# Designing a minibinder for a DUF3617 family protein

The target is a DUF3617 family protein from Bosea sp. Root381, and the sequence shown may be one domain of it.

Target sequence: MRALVVAALAAVSATSADALELIGQAGVLGEWELTGNLAATGARQEFGGPIVLKHTGICSADGPETRAGEIRLQLLGTSRVRATLTIDGTACTFRGRKSDAYVGMMSCYDRRDAPLRFWIK

The binder is a minibinder of 69 residues.

Starting design: SNGAWPLVMQGLDKLPPERQKRRLRNHYRYYERFARKYRGRDALKYFAAQESADEIRRRYREKFGEEIQ

Predicted starting complex, target first:
């Protein structure tokens, strides 16, 4: 038994703390399921982590239609929110408001807006 | 405009042409099916789905020079 294994345990402990689950929908018809796992970034009122978008109505020979990405969410005061997202390498921004849910619009570089609605628990 | 969702088109160029066509056809058929389901039942959903299908048809024609099926 080697004492040098102890360092790996500390890294594992850090990765398991304070994860927040993100669940929501995207698209004018709510056709994309949004999921993610967020953690505090260290900056005040800022959370970030990986996200996945899955189309609820498409299953092809290649499997479900999905997009992978990440989000960085910033709470701006009591009710306003802003986020940056990278989805399959495309930069997008989100602006919205928080009440029971986070609701707003996501814009990507092709200038198409998509409604986004999600919860963090 | 309420055209095709950016997520339909996102990352499309990274796929081989046959896969690009299949992705667009799959989404086109989804929105067409959605529109048929809500015709006469929910006008806003019907028109939003039709607008999405029409945008996909337009981009398919622009990109491949053929009509989507």
């Amino acid at each position: 038994m080697r004492a040098l294994v102890v360092a790996a345990l500390a890294a594992v402990s850090a990765t398991s703390a304070d994860a927040l689950e993100l669940i929501g929908q995207a698209g004018v018809l709510g056709e994309w399921e949004l999921t993610g796992n967020l953690a505090a970034t260290g900056a005040r009122q800022e959370f970030g982590g990986p996200i996945v978008l899955k189309h609820t109505g498409i299953c092809s020979a290649d499997g479900p239609e999905t997009r992978a990405g990440e989000i960085r969410l910033q709470l701006l005061g009591t009710s306003r929110v802003r986020a940056t997202l990278t989805i399959d390498g495309t930069a997008c921004t989100f602006r919205g408001r928080k009440s029971d849910a986070y609701v707003g619009m996501m814009s990507c570089y092709d200038r198409r807006d998509a409604p986004l609605r999600f919860w963090i628990k | 405009s309420n055209g095709a969702w950016p997520l339909v088109m996102q990352g499309l160029d990274k796929l081989p042409p046959e896969r690009q066509k299949r992705r667009l056809r799959n989404h086109y058929r989804y929105y067409e099916r959605f529109a048929r389901k809500y015709r006469g039942r929910d006008a806003l959903k019907y028109f939003a789905a039709q607008e999405s299908a029409d945008e996909i048809r337009r981009r398919y024609r622009e990109k491949f020079g053929e009509e989507i099926q």

Every structure and every binding outcome below is computed, and none has been measured. Each trial is compared with the working design, meaning the best one so far.

## Helix 3 beside Val28 and Leu29

Trial 1 takes serine 52 to isoleucine. This residue sits on the binder's helix 3, and the serine makes no steady contact with the target.

Predicted consequence of serine 52 to isoleucine: strengthened binding. The replacement is carried forward. The isoleucine lightly touches the target's Val28, Leu29 and Glu31, and the binder's Tyr31 adds a hydrogen bond to the target's His55. A likely reason is that a larger, greasy side chain offers Val28 and Leu29 something to rest against, where the small polar serine offers nothing.

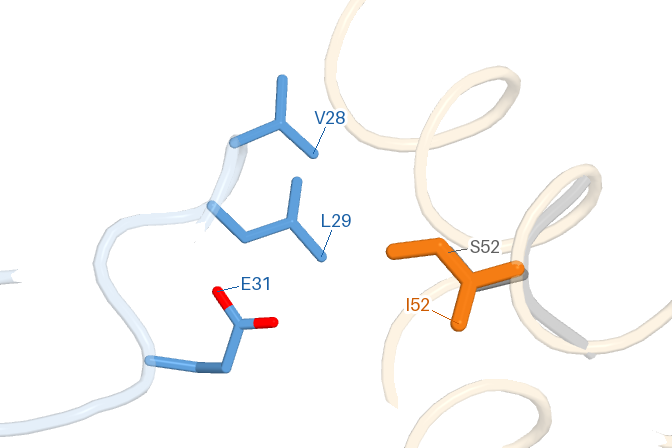
Close-up of serine 52 to isoleucine, with the old side chain in gray, the new one in orange and the target's Val28, Leu29 and Glu31 in blue. Only one of the repeated predictions is pictured each time, with dashes for its possible hydrogen bonds; some don't hold up in repeat predictions, and the text doesn't count them.

## Helix 1, from Tyr109 to Trp32

Trial 2 makes two replacements: proline 6 to tyrosine on helix 1, and glutamate 55 to leucine on helix 3. The proline lies against the target's Arg112. The glutamate forms a salt bridge with Arg112 in the starting model, but has no steady contact in the working design.

The sequence containing proline 6 to tyrosine and glutamate 55 to leucine is predicted to bind the target more tightly, and both changes are kept. Tyr6 now sits against the target's Tyr109 and Asp113, while Leu55 still has no steady contact. The binder's His27 also gains a hydrogen bond to the target's Glu65. The new aromatic surface at position 6 is a plausible contributor, but the pair was tried together, so neither change can claim the credit.

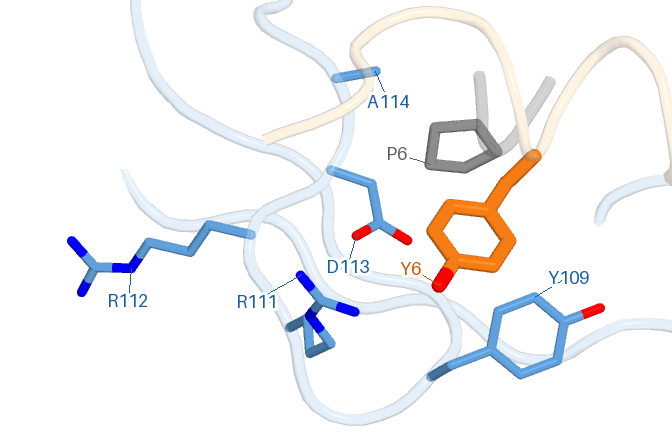
Close-up of proline 6 to tyrosine, with the target's Tyr109, Arg111, Arg112, Asp113 and Ala114.

Trial 3 takes leucine 7 to tryptophan, next door on helix 1. The leucine's side chain lies against the target's Trp32, and its backbone hydrogen-bonds to the target's Arg67.

The binder is changed by leucine 7 to tryptophan, and what is expected to follow for binding is no net effect. The working design stays as it was. Trp7 keeps the backbone hydrogen bond and reaches more of the target: Ala26, Trp32, Leu53, Ile87, Met106 and Ala114. Elsewhere, though, the binder's His27 loses its contacts with Trp32 and His55, and Gln10 shifts from Thr90 toward Arg67 and Asp88. The extra reach of the larger ring may simply be offset by those losses.

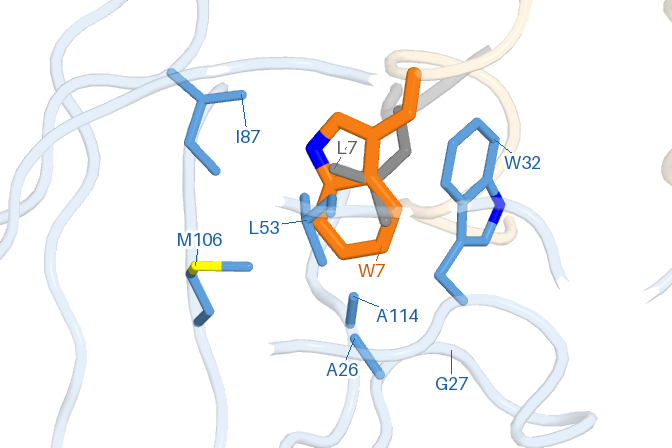
Close-up of leucine 7 to tryptophan, with the target's Ala26, Gly27, Trp32, Leu53, Ile87, Met106 and Ala114.

Trial 4 pairs tyrosine 6 to tryptophan with tyrosine 31 to phenylalanine on helix 2. Tyr6 touches the target's Tyr109 and Asp113. Tyr31 rests against Leu29 and Glu31 and hydrogen-bonds to Glu31 and His55.

Relative to the working design, tyrosine 6 to tryptophan with tyrosine 31 to phenylalanine makes the binder a much poorer predicted binder of the target, and neither is kept. Trp6 moves to Thr90, Cys108 and Arg112, with hydrogen bonds to the backbone of Arg112 and Asp113. Phe31 still touches Leu29 and Glu31 but makes neither hydrogen bond. Phenylalanine has no hydroxyl, so that loss may contribute, though this trial cannot separate the two changes.

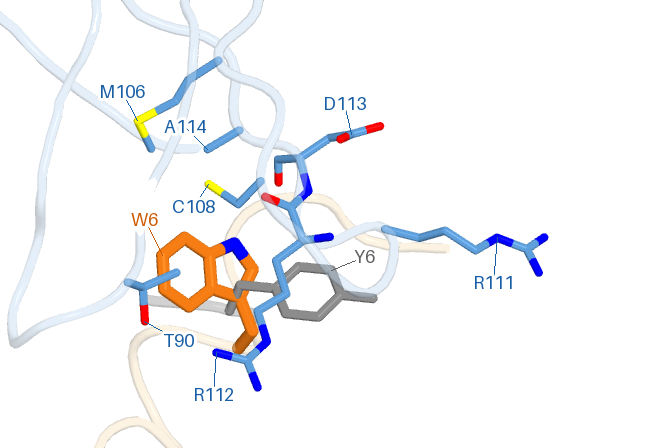
Close-up of tyrosine 6 to tryptophan, with the target's Thr90, Met106, Cys108, Arg111, Arg112, Asp113 and Ala114.

## Helices 2 and 3 around His55 and Leu29

Trial 5 puts glycine at two positions: histidine 27 to glycine on helix 2, and alanine 48 to glycine on helix 3. His27 lies among the target's Trp32, His55, Ile58 and Glu65, with a hydrogen bond to Glu65. Ala48 makes only light contact with Val28 and Leu29.

Summary line: histidine 27 to glycine with alanine 48 to glycine, and predicted binding to the target. Direction: sharply downward. The working design stands. Gly27 keeps only a faint contact with Ile58, and Gly48 has no steady contact. The binder's Tyr6 also loses Tyr109, although Arg19 gains a salt bridge with the target's Asp62. Glycine has no side chain to replace what the histidine was doing, which probably accounts for part of the loss. The share due to position 48 is unknown.

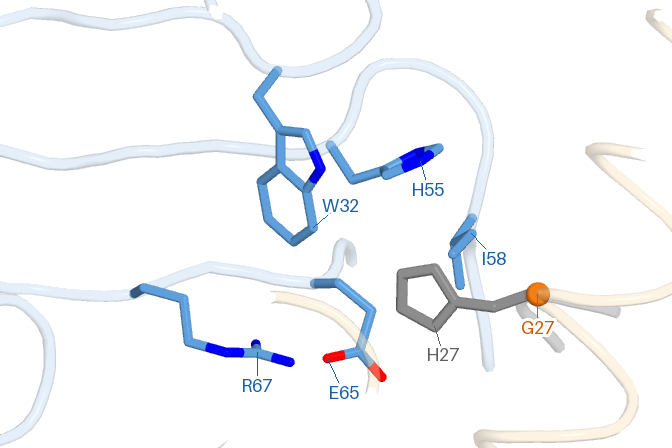
Close-up of histidine 27 to glycine, with the target's Trp32, His55, Ile58, Glu65 and Arg67.

Trial 6 changes two neighbors of the target's Leu29: phenylalanine 34 to leucine on helix 2, and lysine 45 to valine on helix 3. Both original side chains rest against Leu29.

Computed for phenylalanine 34 to leucine with lysine 45 to valine: essentially unaltered binding to the target, so neither is carried forward. Leu34 only grazes Leu29, Val45 still sits against it, and the binder's Ala48 now does too. One greasy contact seems to make up for another here.

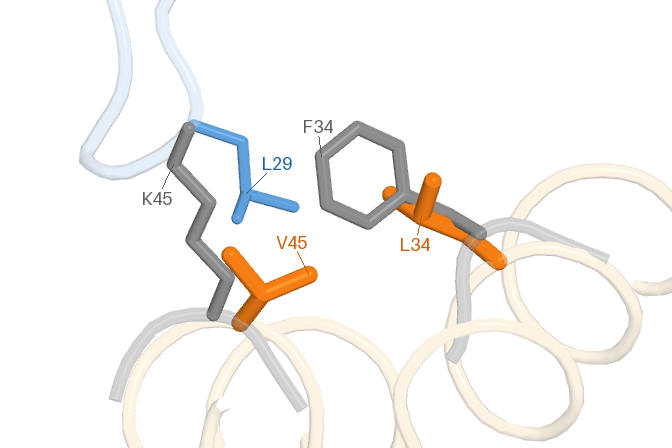
Close-up of lysine 45 to valine and phenylalanine 34 to leucine, with the target's Leu29.

## Back and forth between Tyr109 and Leu29

Trial 7 takes tyrosine 6 to proline, restoring the starting residue while leucine 55 stays in place. The tyrosine is in contact with the target's Tyr109 and Asp113.

Predicted consequence of tyrosine 6 to proline: weakened binding. The tyrosine stays. Pro6 rests against Cys108 and Arg112 instead, and the backbone hydrogen bond between the binder's Gly3 and the target's Asp113 disappears. Leu7 gains contacts with Leu53 and Met106, and Arg19 gains a salt bridge with Asp62, but these do not rescue the prediction. Proline lacks an aromatic ring, which is the likeliest shortfall. With leucine 55 unchanged, this trial isolates a benefit for tyrosine over proline.

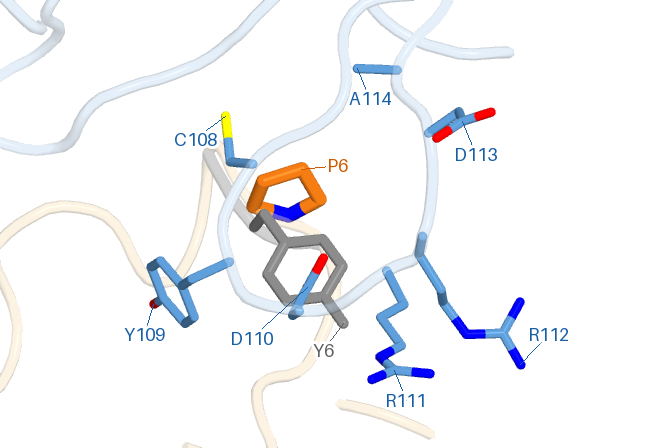
Close-up of tyrosine 6 to proline, with the target's Cys108, Tyr109, Asp110, Arg111, Arg112, Asp113 and Ala114.

Trial 8 takes phenylalanine 34 to glutamine. On helix 2, the phenylalanine leans against the target's Leu29.

The sequence containing phenylalanine 34 to glutamine is predicted to bind the target more tightly, and it becomes the working design. Gln34 still rests against Leu29, and the binder's Tyr6 adds a contact with Cys108. These contacts hardly explain the gain. Glutamine is polar where phenylalanine is greasy, which could help if the site is partly open to water.

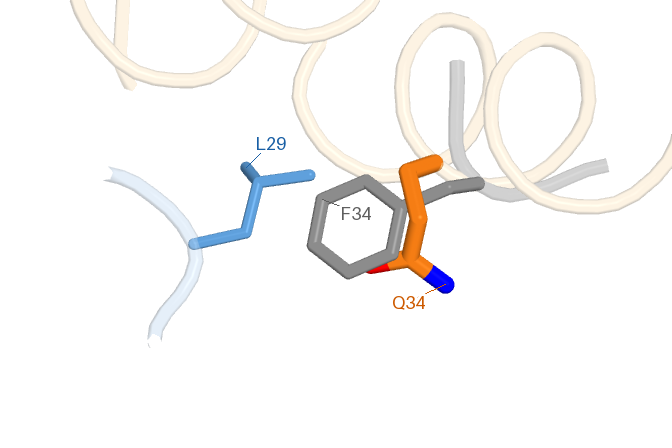
Close-up of phenylalanine 34 to glutamine, with the target's Leu29.

Trial 9 takes tyrosine 30 to leucine, also on helix 2. The tyrosine touches the target's Glu31, His55, Gly57 and Ile58.

The binder is changed by tyrosine 30 to leucine, and what is expected to follow for binding is severe impairment. The tyrosine is retained. Leu30 still meets His55, Gly57 and Ile58 but no longer reaches Glu31. Leucine is smaller and has neither ring nor hydroxyl, so it probably fills this site less well.

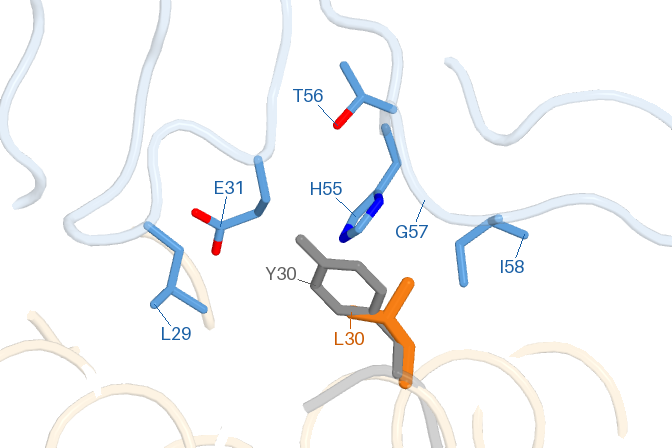
Close-up of tyrosine 30 to leucine, with the target's Leu29, Glu31, His55, Thr56, Gly57 and Ile58.

## The N-terminal end and the Arg67 contact

Trial 10 takes asparagine 2 to glycine, in the loop before helix 1. The asparagine sits against the target's Val28.

Relative to the working design, asparagine 2 to glycine makes the binder a roughly equivalent predicted binder of the target, and it is not adopted. Gly2 only skims Asp113, while the binder's Glu51 gains a salt bridge with Arg112. The asparagine's side chain may contribute little, or the new salt bridge may cover its loss.

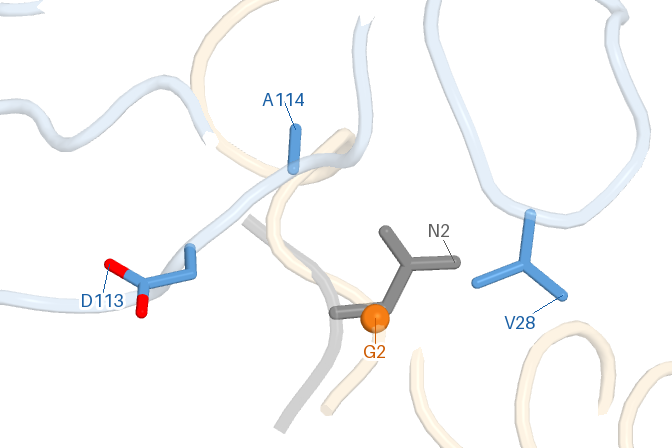
Close-up of asparagine 2 to glycine, with the target's Val28, Asp113 and Ala114.

Trial 11 takes arginine 33 to glutamine on helix 2. The arginine makes slight contact with the target's Gly57.

Summary line: arginine 33 to glutamine and predicted binding to the target. Direction: none to speak of. The arginine remains. Gln33 has no steady contact, and the binder's Tyr6 picks up a hydrogen bond and packing with Asp110. A side chain that did so little at the interface probably leaves little to lose.

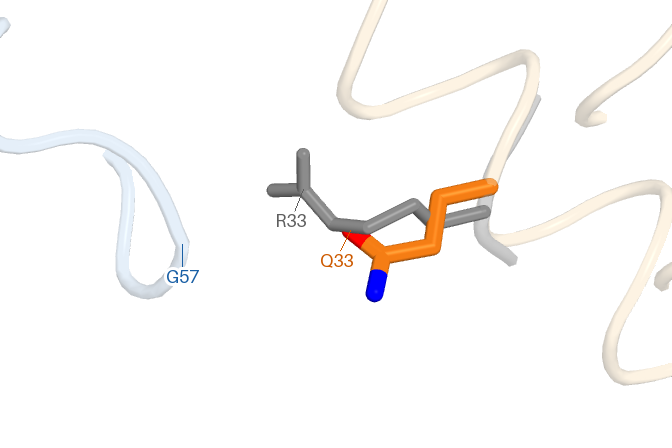
Close-up of arginine 33 to glutamine, with the target's Gly57.

Trial 12 places two tryptophans side by side on helix 1: leucine 7 to tryptophan and valine 8 to tryptophan. Leu7 lies against the target's Trp32, Leu53 and Ile87, and the backbones of both residues hydrogen-bond to Arg67.

Computed for leucine 7 to tryptophan with valine 8 to tryptophan: far weaker binding to the target. Both are dropped. Trp7 keeps its backbone hydrogen bond and gains Ala26, Met106 and Ala114. Trp8 merely grazes Arg67, without the hydrogen bond. The Gly3 backbone bond to Asp113 goes, as do Tyr6's contacts with Cys108 and Tyr109. Tryptophan 7 alone was about neutral in an earlier working design, so suspicion falls on the bulk at position 8, though this pair does not prove it.

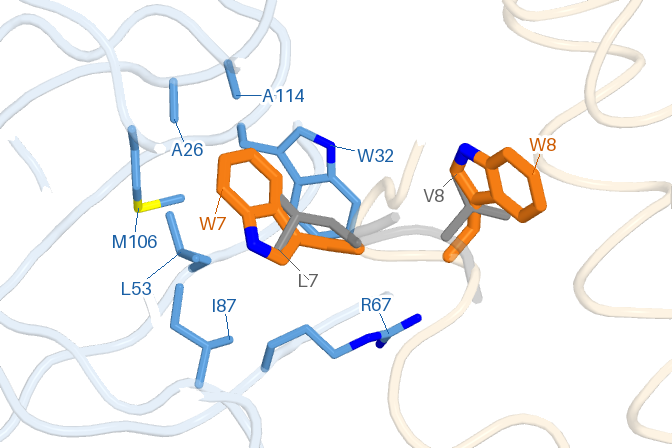
Close-up of leucine 7 to tryptophan and valine 8 to tryptophan, with the target's Ala26, Trp32, Leu53, Arg67, Ile87, Met106 and Ala114.

Trial 13 takes tyrosine 6 to phenylalanine. The tyrosine now rests against the target's Cys108 and Tyr109.

Predicted consequence of tyrosine 6 to phenylalanine: largely preserved binding, with the working design unchanged. Phe6 contacts Cys92, Met106 and Cys108, and the binder's Glu51 forms a salt bridge with Arg112. The two residues differ only by a hydroxyl, so the ring seems to matter more here.

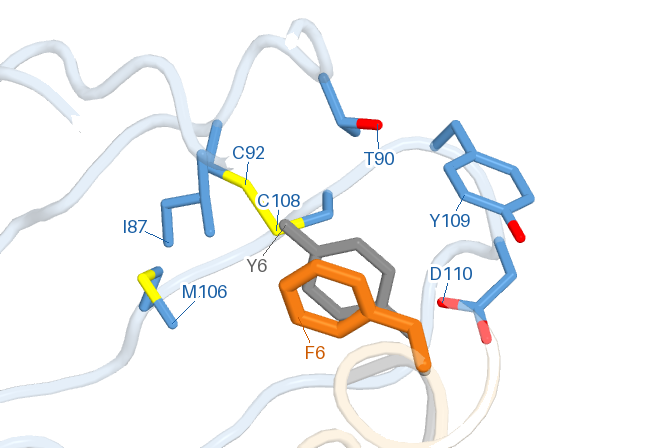
Close-up of tyrosine 6 to phenylalanine, with the target's Ile87, Thr90, Cys92, Met106, Cys108, Tyr109 and Asp110.

Trial 14 takes valine 8 to lysine. The valine's contribution is its backbone hydrogen bond to the target's Arg67.

The sequence containing valine 8 to lysine is predicted to bind the target much more loosely, and the valine stays. The whole pose shifts: Lys8 lies against Tyr109, its hydrogen bond to Arg67 is gone, and so are the Gly3 bond to Asp113 and Tyr6's contacts with Cys108 and Tyr109. Trp5 gains Leu53, Cys108 and Ala114. A long, positively charged side chain is probably a poor fit so near Arg67.

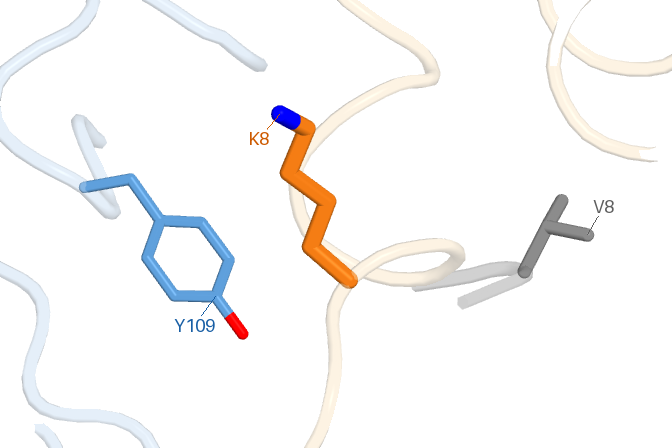
Close-up of valine 8 to lysine, with the old binder laid onto the new pose and the target's Tyr109.

Trial 15 combines alanine 4 to aspartate on helix 1 with leucine 55 to glycine on helix 3. Ala4 makes light contact with the target's Gly27, Glu31, Trp32 and Ala114, and Leu55 with Arg112.

The binder is changed by alanine 4 to aspartate with leucine 55 to glycine, and what is expected to follow for binding is impairment. Neither is kept. Asp4 rests against Gly27 and hydrogen-bonds to the backbone of Val28, but its negative charge lies close to that of Glu31. Gly55 has no steady contact. Repulsion from Glu31 is a reasonable suspect, but the lost leucine may also matter.

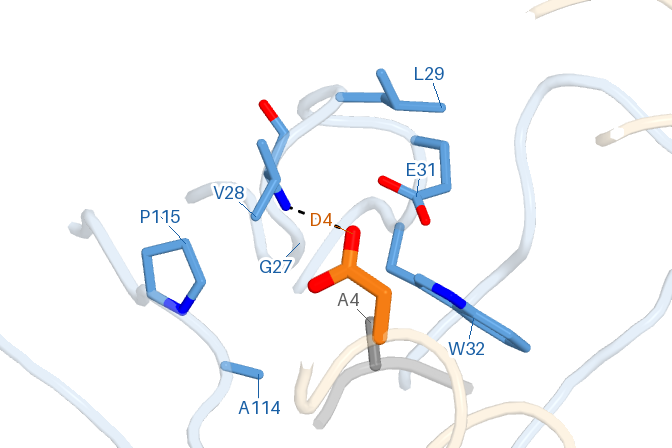
Close-up of alanine 4 to aspartate, with the target's Gly27, Val28, Leu29, Glu31, Trp32, Ala114 and Pro115.

## Trp32, Asp62 and the ends of the helices

Trial 16 combines leucine 7 to phenylalanine with arginine 22 to leucine on helix 2. Leu7 lies against the target's Trp32, Leu53 and Ile87, with its backbone bonded to Arg67. Arg22 forms a salt bridge with Asp62.

Relative to the working design, leucine 7 to phenylalanine with arginine 22 to leucine makes the binder an approximately equivalent predicted binder of the target. Neither is carried forward. Phe7 keeps all of the leucine's contacts and adds Ala26 and Met106. Leu22 has no steady contact, so the salt bridge is lost. Tyr6 gains packing with Asp110 and hydrogen bonds to the backbone of Asp110 and Arg112. Those gains may balance the missing salt bridge.

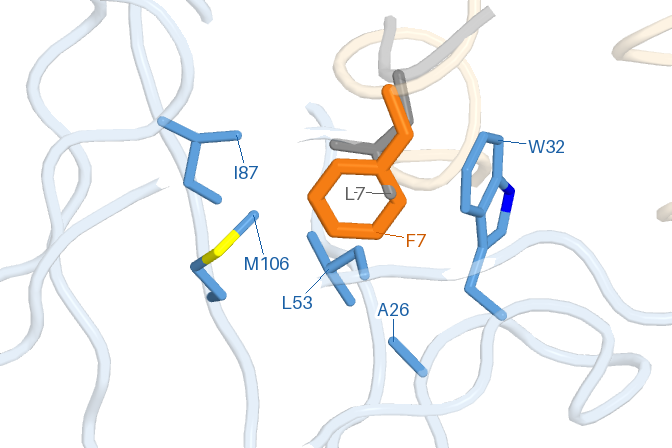
Close-up of leucine 7 to phenylalanine, with the target's Ala26, Trp32, Leu53, Ile87 and Met106.

Trial 17 takes glutamine 10 to glutamate, in the loop after helix 1. The glutamine touches the target's Thr90 and hydrogen-bonds to it.

Summary line: glutamine 10 to glutamate and predicted binding to the target. Direction: none that stands out. The glutamine stays. Glu10 keeps the hydrogen bond and the contact with Thr90 and adds one with Asp88. The two side chains are similar in size, and keeping that bond may be enough.

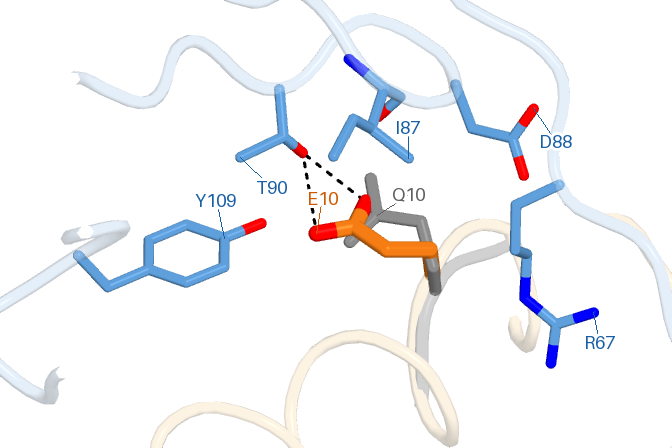
Close-up of glutamine 10 to glutamate, with the target's Arg67, Ile87, Asp88, Thr90 and Tyr109.

Trial 18 takes tyrosine 30 to histidine. The tyrosine touches the target's Glu31, His55, Gly57 and Ile58.

Computed for tyrosine 30 to histidine: weaker binding to the target. The tyrosine is kept. His30 meets His55 and Gly57 but loses Glu31 and Ile58. Its ring is smaller than tyrosine's, which probably explains the shorter reach.

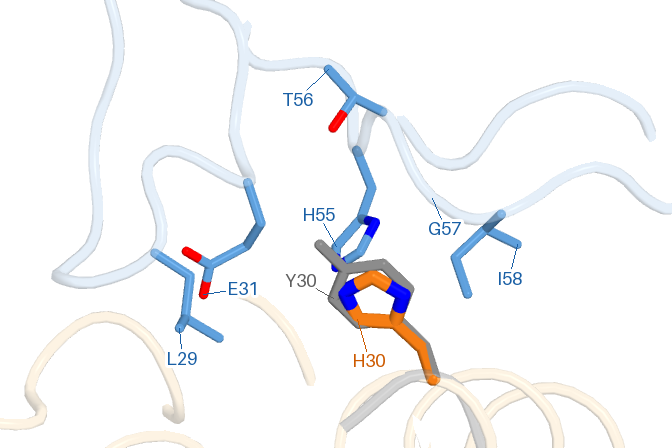
Close-up of tyrosine 30 to histidine, with the target's Leu29, Glu31, His55, Thr56, Gly57 and Ile58.

## What this target wants from a binder

The overall best is the design from trial 8. It carries proline 6 to tyrosine, phenylalanine 34 to glutamine, serine 52 to isoleucine and glutamate 55 to leucine, and is predicted to bind far better than the starting design.

Final design: SNGAWYLVMQGLDKLPPERQKRRLRNHYRYYERQARKYRGRDALKYFAAQEIADLIRRRYREKFGEEIQ

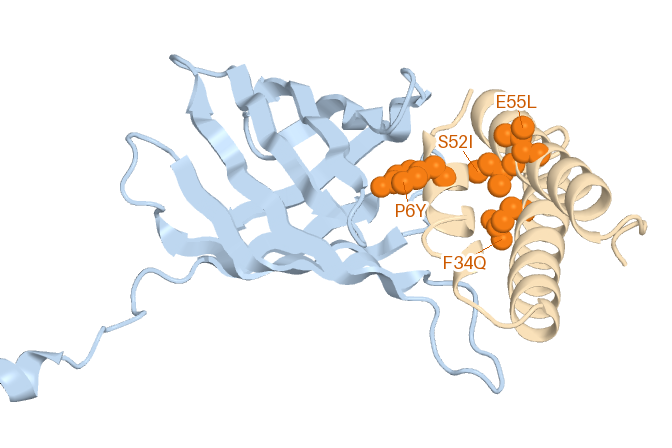
The whole final complex, with the target in pale blue, the binder in pale orange and the side chains that differ from the start as orange spheres.

On helix 1, the predictions favor an aromatic residue at position 6, near Cys108 and Tyr109. Tyrosine and phenylalanine look similar, proline looks worse, and tryptophan was tried only alongside another change. Position 7 wants a greasy side chain against Trp32, Leu53 and Ile87. Leucine serves well, and larger rings bring no clear gain. Position 8 should stay valine, whose backbone bonds to Arg67: lysine is predicted to be very costly, and tryptophan probably is too.

On helix 2, tyrosine 30 is the clearest requirement, since both leucine and histidine weaken the prediction. Histidine 27, among Trp32, His55, Ile58 and Glu65, and tyrosine 31, with its hydrogen bonds to Glu31 and His55, look valuable, but each was changed only with a partner. Near Leu29, position 34 favors glutamine over phenylalanine.

On helix 3, isoleucine at 52 is favored beside Val28 and Leu29. Leucine 55 belongs to the best design, but its own effect was never isolated.

Positions 2, 10 and 33 tolerate the changes tried. Arginine 22 pairs with Asp62, yet its loss was tolerated alongside phenylalanine 7. Arginine 23 pairs with Glu65 and was never tested. What to avoid, as the predictions see it, is bulk or positive charge at position 8, a shrunken side chain at position 30 and, more tentatively, negative charge near Glu31 or glycine in place of histidine 27.